Reshaping a minibinder against a plant repeat protein

A proline, the residue that helices usually exclude, sits in a helix at this binding site, flanked by a phenylalanine and a cysteine. Around it lie leucines, a tyrosine, a histidine and several charged side chains. The target is a pentatricopeptide repeat-containing protein from flowering plants (Mesangiospermae), and the sequence may represent just one domain.

Target sequence: MFVYKILDGCPDVLTLKKLHAQVLVIDHLHSNPSIGIKLMRAYSSFGEPKTTWKVFDEIPAADKNIVFFNVMIRSYVNNCMYGEALLVYMNMWRYGLVPDNYTFPCVLKACSVSENLKVGLQIHAAIDNEAE

The binder has 67 residues and meets the target with two helices and the loop between them.

Starting binder: MENKLKKQKRILKELKKFGELAQVIADAFDEYDYDDEDDENVKAITKATKELMKEFFEFIKEFKKEQ

Backbone model:
Amino acid sequence: MFVYKILDGCPDVLTLKKLHAQVLVIDHLHSNPSIGIKLMRAYSSFGEPKTTWKVFDEIPAADKNIVFFNVMIRSYVNNCMYGEALLVYMNMWRYGLVPDNYTFPCVLKACSVSENLKVGLQIHAAIDNEAE
Amino acid sequence: MENKLKKQKRILKELKKFGELAQVIADAFDEYDYDDEDDENVKAITKATKELMKEFFEFIKEFKKEQ
């Protein structure tokens, strides 16, 4: 709970790394996955997509919902790592998650820059399957 | 050959247009707490996303038909 407030106003990456270490020591990620979201958003805002991914990877699979994937995809897109963003998007299917309004702009951007219409066709096919 | 090149350039131009609009929407979400569904700006950005999705799917359908 205390870490929650500090993460919202974290002034720099060094302070964020200290808070992250405290979260790991007391195993907060397993007990409160919402702290993982705040860590990912904070690292993403500082332009740290590789660190954002490490936090994402630390979250148990059962706790990963659509918000974790959206933050990860956005972090990669904001840092021009479009291939990585598309890989995260493709892995959403393995978690049984359906892309939402926050997912699509980032994926469309990545497809556009990568000139990868194949992923766009998979988005369309996924929506058709949901209509059944 | 020239017709194929014109078609390919037209497809890539449309795809770039979708990417530019998608970037604007993604940047707009960065300005607001998109978890706040009651925010009028978040509602407007969400509506723009849905409109972009509809246009993109129509583009994809036309691409399939032009095989």

All structures here are computed, and calculation rather than experiment decides whether a mutation strengthens binding, weakens it or leaves it alone. Every mutation is in the binder, and each mutant is built from and compared with the template, meaning the best design so far.

Q: What happens on changing glycine 19 to glutamate, in the first helix?

A: The mutant underperforms in silico. Gly19 only grazes target Leu108, Lys109 and Ser112, and with glutamate there the binder cannot be placed reliably. A nearby lysine might seem to welcome an acid, but the helix probably lies too close to the target to fit a long side chain. Glycine stays.

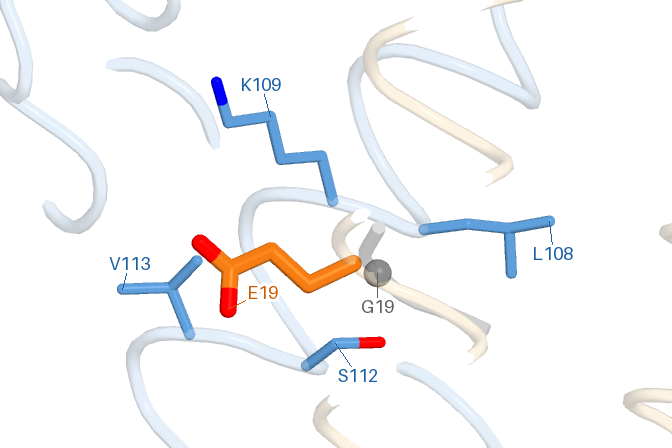
Glycine 19 to glutamate near target Leu108, Lys109 and Ser112, with the old side chain gray, the new one orange and target residues blue. Each close-up shows one of several predicted models, with close polar atoms joined by dashes; the text goes by what most predictions agree on, which may be fewer bonds.

Q: How about valine 42 to tryptophan, lysine 50 to arginine and phenylalanine 57 to leucine, all in the second helix?

A: This is a predicted gain, and it becomes the template. Trp42 hydrogen bonds to target Tyr102, which valine merely brushed. Leu57 keeps the contact with target His124 and adds Ile127, while Arg50 remains peripheral. The binder's loop also engages, with Asp33 making a backbone hydrogen bond to target Tyr102 and Tyr34 reaching target Val67 and Asn70. No single mutation can claim the credit.

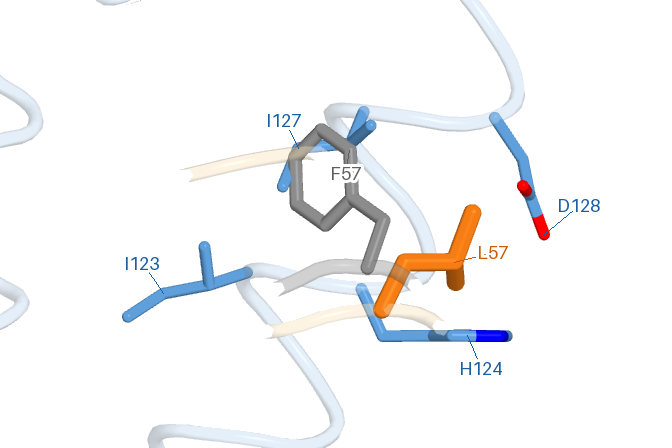
Phenylalanine 57 to leucine beside target Ile123, His124 and Ile127.

Q: What does glutamine 23 to aspartate do in the first helix?

A: It brings a large predicted loss, so glutamine is kept. Gln23 rests against target Lys109, whereas the mutant has no dependable bound structure. Charge alone would suggest an attraction, and the contacts leave the result unexplained. Aspartate's short reach and poor fit to helices are possible causes.

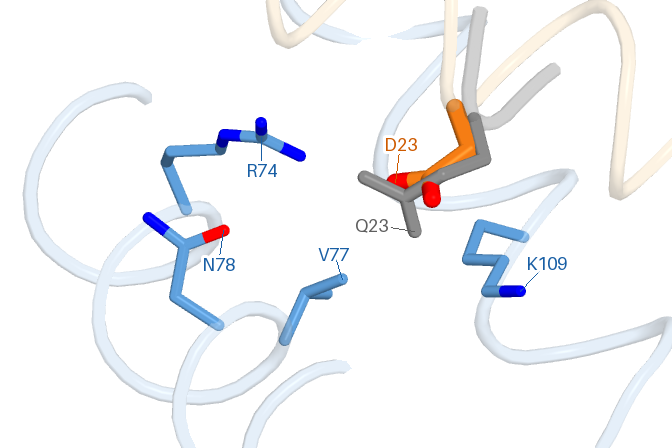
Glutamine 23 to aspartate among target Arg74, Val77, Asn78 and Lys109.

Q: And phenylalanine 29 to glutamate, further along that helix?

A: The mutant is predicted to bind more weakly and is set aside. Phe29 covers target Asn101, Tyr102 and Pro105, and without it the binder's position becomes uncertain. Tyrosine and proline rings are good partners for an aromatic side chain, and they probably offer a carboxylate little in return for the water it sheds.

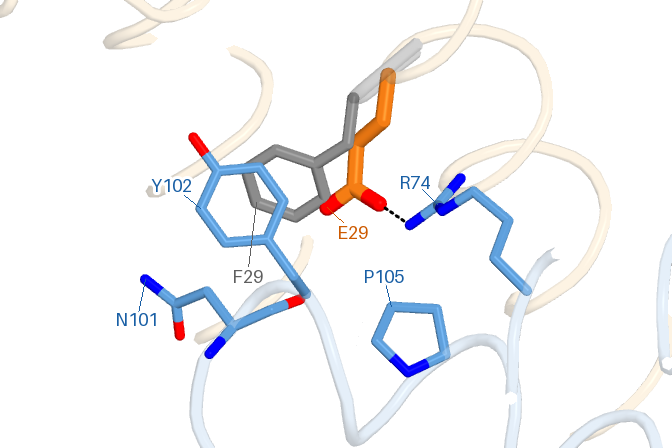
Phenylalanine 29 to glutamate facing target Asn101, Tyr102 and Pro105.

Q: How does threonine 49 to glutamine fare in the second helix?

A: It is far inferior by the score, and the template stands. Thr49 sits against target Pro105, but no trustworthy complex emerges with Gln49. Since both side chains are polar and uncharged, glutamine's extra length is the likelier problem.

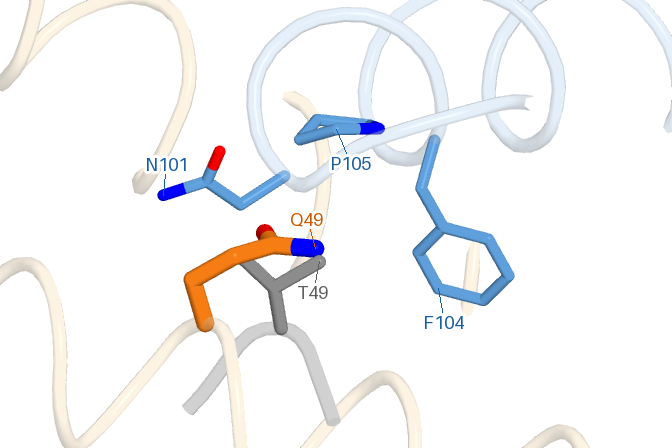
Threonine 49 to glutamine next to target Asn101, Phe104 and Pro105.

Q: What about glutamine 23 to tryptophan together with threonine 49 to asparagine?

A: Predicted binding is about the same, so neither is adopted. Trp23 extends from target Lys109 across Arg74, Val77 and Asn78. Asn49 stays on target Pro105 and hydrogen bonds to the backbone of Asn101. Elsewhere binder Asp30 settles against target Arg74, but binder Ala22, Phe29 and Thr46 lose some packing. The gains and losses may cancel.

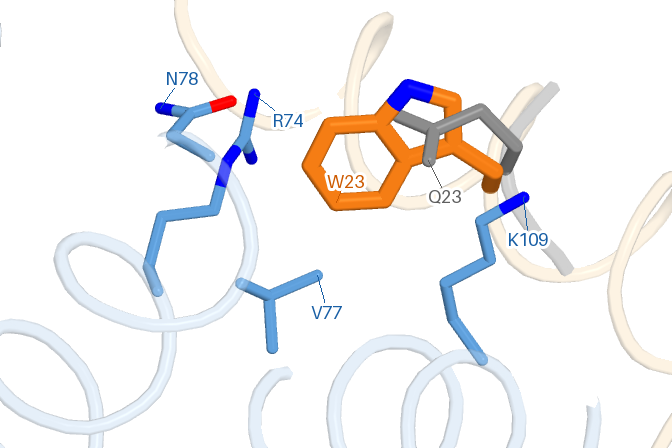
Glutamine 23 to tryptophan with target Arg74, Val77, Asn78 and Lys109.

Q: What follows from isoleucine 25 to leucine, in the first helix?

A: The mutant is roughly level with the template in silico, and isoleucine remains. Either side chain leans on target Pro105, suggesting that this contact is indifferent to where a nonpolar group of this size branches.

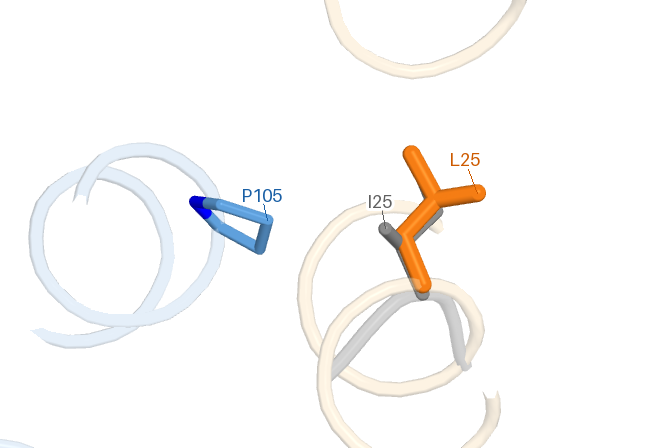
Isoleucine 25 to leucine beside target Pro105.

Q: How do leucine 12 to methionine, in the first helix, and tyrosine 32 to tryptophan, in the loop, perform together?

A: They underperform in silico and are dropped. Met12 touches target Glu115 as leucine did, but Trp32 gives up tyrosine's faint contact with target Tyr102. Binder Asp33 and Tyr34 also lose their respective links to target Tyr102 and to Val67 and Asn70. The larger ring may disturb the loop, although methionine could contribute too.

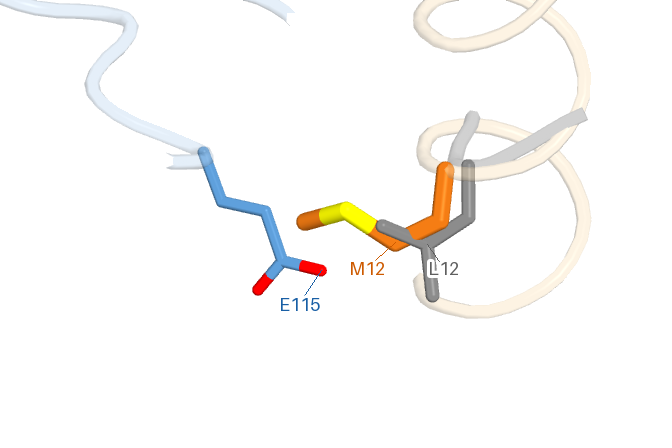
Leucine 12 to methionine beside target Glu115.

Q: What comes of combining phenylalanine 29 to tyrosine with phenylalanine 56 to arginine and leucine 57 to phenylalanine?

A: The predicted loss is large, and none is retained. In the template, Phe29 covers the patch around target Tyr102, while on the second helix Phe56 meets target Leu108 and Gly120, and Leu57 meets His124 and Ile127. The mutant has no reliable placement. A charge on the nonpolar surface under Phe56 is a plausible culprit, but this combination cannot establish that.

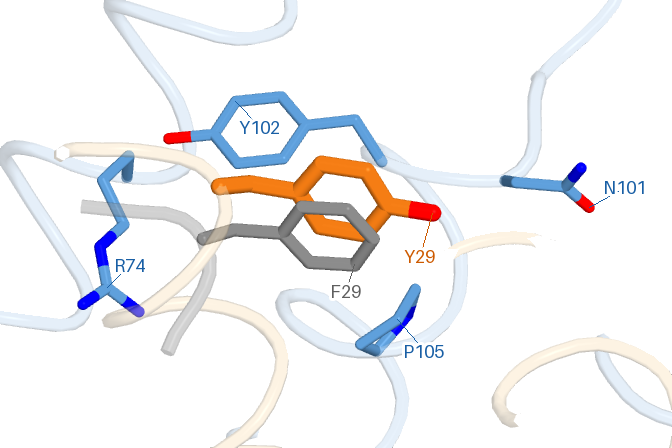
Phenylalanine 29 to tyrosine near target Asn101, Tyr102 and Pro105.

Q: What about phenylalanine 56 to leucine, leucine 57 to valine and isoleucine 60 to methionine, clustered in the second helix?

A: This mutant is predicted to bind far more weakly and is discarded. The original side chains span target Leu108, Gly120, Leu121, His124 and Ile127, and their replacements yield no convincing complex. All remain hydrophobic, so this surface appears to care about shape and volume as well.

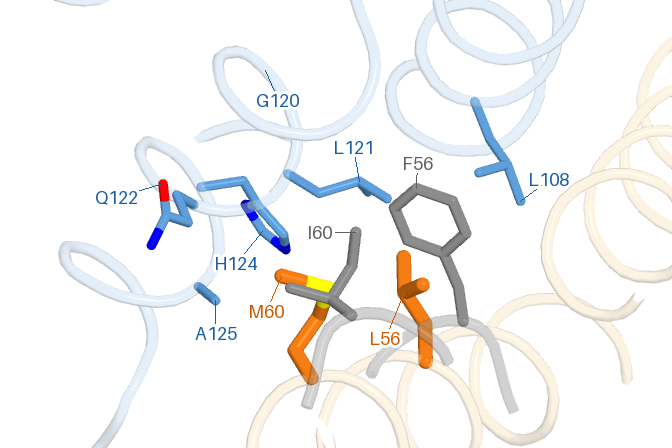
Isoleucine 60 to methionine and phenylalanine 56 to leucine near target Leu108, Gly120, Leu121 and His124.

Q: What does phenylalanine 56 to arginine do on its own?

A: It underperforms badly in silico, leaving the template unchanged. The ring's fit against target Leu108 and Gly120 gives way to an uncertain binding arrangement, so this mutation alone is enough for a large predicted loss. Glycine has no side chain and probably leaves a hollow that suits a flat, nonpolar ring much better than a charged group.

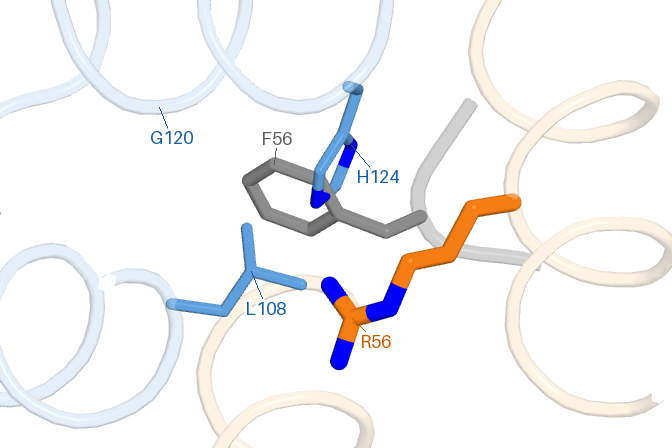
Phenylalanine 56 to arginine facing target Leu108, Gly120 and His124.

Q: And isoleucine 11 to glutamate, in the first helix, with tyrosine 32 to lysine?

A: The pair is far inferior by the score and goes no further. Ile11 and Tyr32 only skim target Leu117 and Tyr102, respectively, yet the mutant cannot be positioned with confidence. Such light contacts do not explain the result. The new charges might unsettle the binder's own fold.

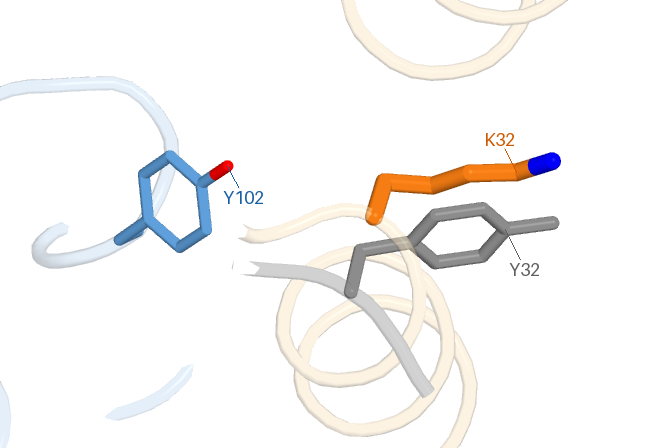
Tyrosine 32 to lysine beside target Tyr102.

Q: What happens with leucine 15 to phenylalanine, in the first helix, and threonine 49 to valine?

A: The mutant outperforms the template in silico and replaces it. Where Leu15 rested on target Leu117, Phe15 also reaches Leu108, Cys111, Ser112 and Asn116. Val49, similar in shape to threonine, shifts from target Pro105 to Asn101. Binder Lys16 gains a salt bridge to target Glu115 and binder Leu52 meets target Phe104, although binder Phe29, Asp33 and Tyr34 give up some contact. Fuller packing by the ring is an appealing explanation, but valine may share the credit.

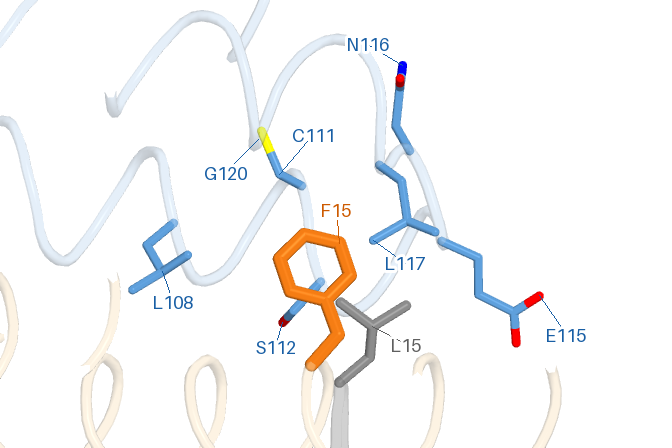
Leucine 15 to phenylalanine among target Leu108, Cys111, Ser112, Asn116 and Leu117.

Q: How do threonine 46 to asparagine and methionine 53 to glutamine fare in the second helix?

A: The design is predicted to bind more tightly, and both carry forward. Asn46 turns a simple contact with target Asn101 into a hydrogen bond, while Gln53 lies against target Phe104 and Ile127 as methionine did. Amides can both donate and accept hydrogen bonds, so the asparagine pairing may help, though neither mutation is tested alone.

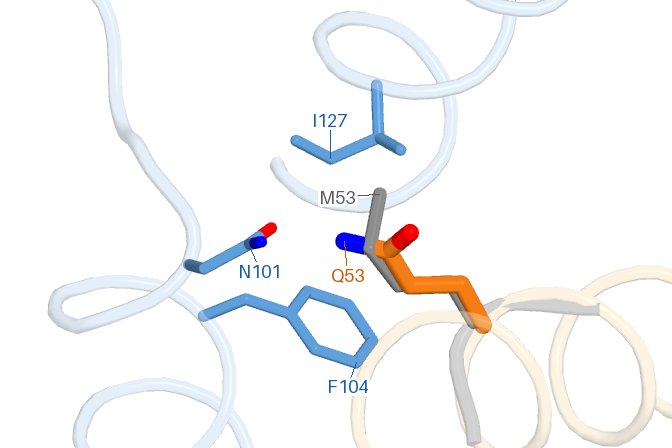
Methionine 53 to glutamine near target Asn101, Phe104 and Ile127.

Q: What about leucine 12 to isoleucine with phenylalanine 18 to lysine, both in the first helix?

A: The result is a predicted loss, and the template holds. Ile12 keeps target Glu115 but lets go of Leu117, and Lys18 hardly reaches target Leu108, where the phenylalanine had rested. Both mutations thin the cover over the target's leucines, so either could be responsible.

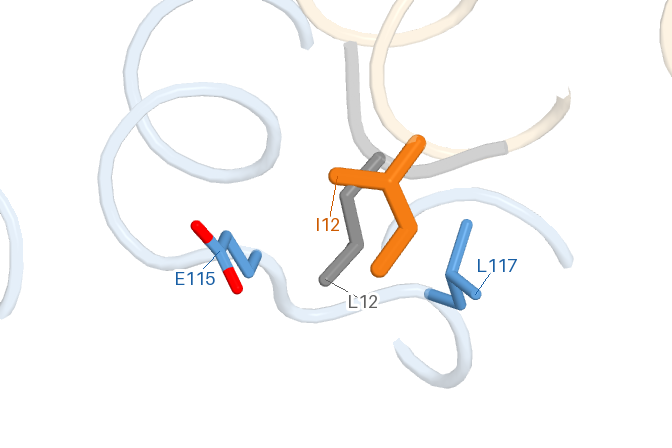
Leucine 12 to isoleucine beside target Glu115 and Leu117.

Q: What is the effect of aspartate 33 to isoleucine, in the loop, plus isoleucine 60 to tryptophan?

A: The mutant is inferior by the score and is not kept. Position 33 has no lasting target contact before or after. Trp60 adds target Leu117 and Gly120 to the existing Leu121 and His124, while binder Phe56 and Leu57 pick up target Ile123 and Ile127. However, binder Leu52 and Phe56 both leave target Phe104. The bulky indole may tilt the helix, trading useful contacts for less useful ones.

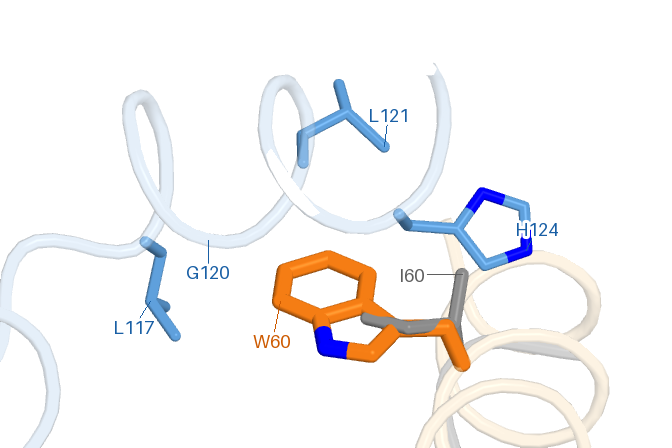
Isoleucine 60 to tryptophan among target Leu117, Gly120, Leu121 and His124.

Q: What does leucine 57 to serine do?

A: It is superior by the score and gives a new template. Leu57 simply lay against target His124, whereas Ser57 hydrogen bonds to it. With nothing else mutated, the predicted gain belongs to serine, probably because its hydroxyl satisfies a ring nitrogen as leucine cannot.

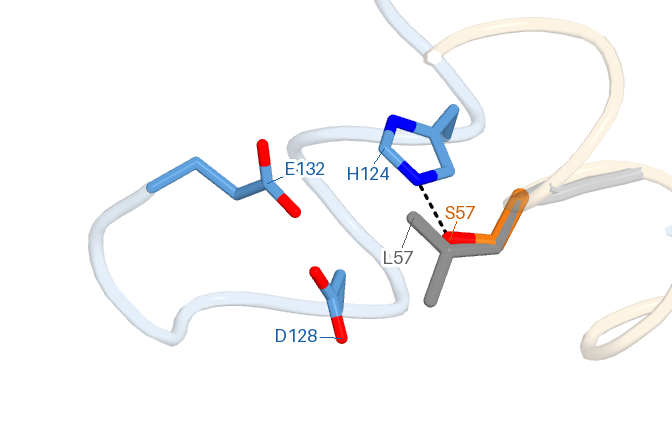
Leucine 57 to serine near target His124, Asp128 and Glu132.

Q: How about lysine 16 to arginine, in the first helix, with phenylalanine 56 to valine?

A: Binding is predicted to be much weaker, and both are rejected. Arg16 loses lysine's salt bridge to target Glu115 and only brushes that area. Val56 still meets target Phe104 and His124 but falls short of Leu108 and Gly120. The broken charge pair and the smaller footprint may both matter.

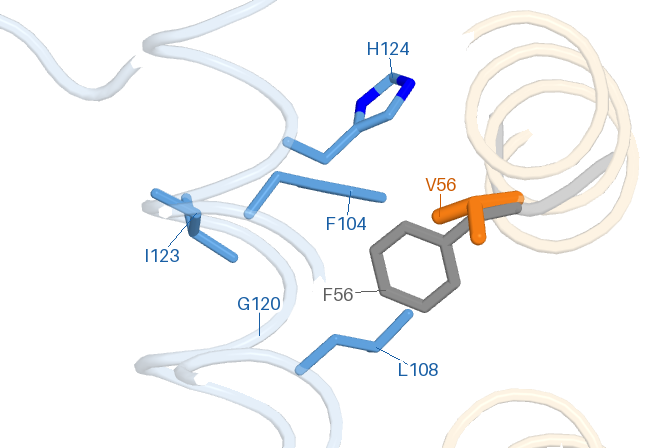
Phenylalanine 56 to valine facing target Phe104, Leu108, Gly120 and His124.

The best design overall is the template containing Ser57, which far outperforms the starting binder in silico and has a confidently predicted interface. It also carries Phe15, Trp42, Asn46, Val49, Arg50 and Gln53.

Final binder: MENKLKKQKRILKEFKKFGELAQVIADAFDEYDYDDEDDENWKAINKAVRELQKEFSEFIKEFKKEQ

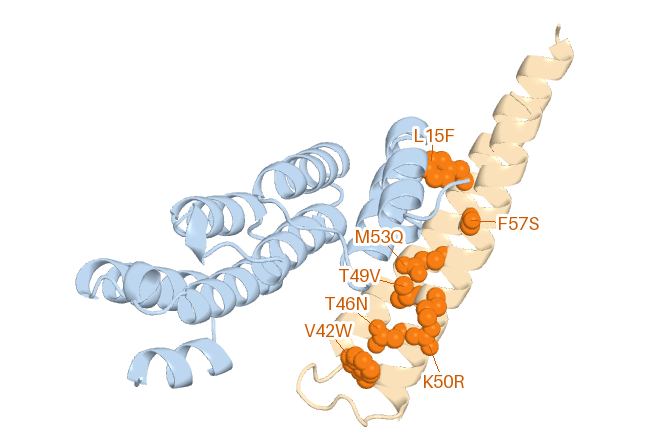
The final complex, with the target pale blue, the binder pale orange and side chains that differ from the start as orange spheres.

What does this target want? The predictions favor a closely fitted hydrophobic core over target Phe104, Leu108, Leu117, Gly120 and Leu121. Binder Phe56 is central, as every mutant replacing it suffers a large predicted loss. Binder Phe15, Phe18 and Phe63 add rings, supported by Leu12, Leu52 and Ile60. Near target Tyr102 and Pro105, the favored binder has an aromatic at 29, isoleucine or leucine at 25 and a compact residue at 49.

Around that core, the predictions favor matched polar partners: binder Ser57 for target His124 and, less certainly, binder Asn46 for target Asn101. Binder Lys16, Glu20 and Asp30 form modelled salt bridges with target Glu115, Lys109 and Arg74, respectively. The clearest things to avoid in the binder are glutamate at 19 or 29, aspartate at 23, glutamine at 49 and arginine at 56. Extra bulk alone is no recipe either, since the mutants with tryptophan at 23 or 60 spread those positions over more of the target without a predicted gain.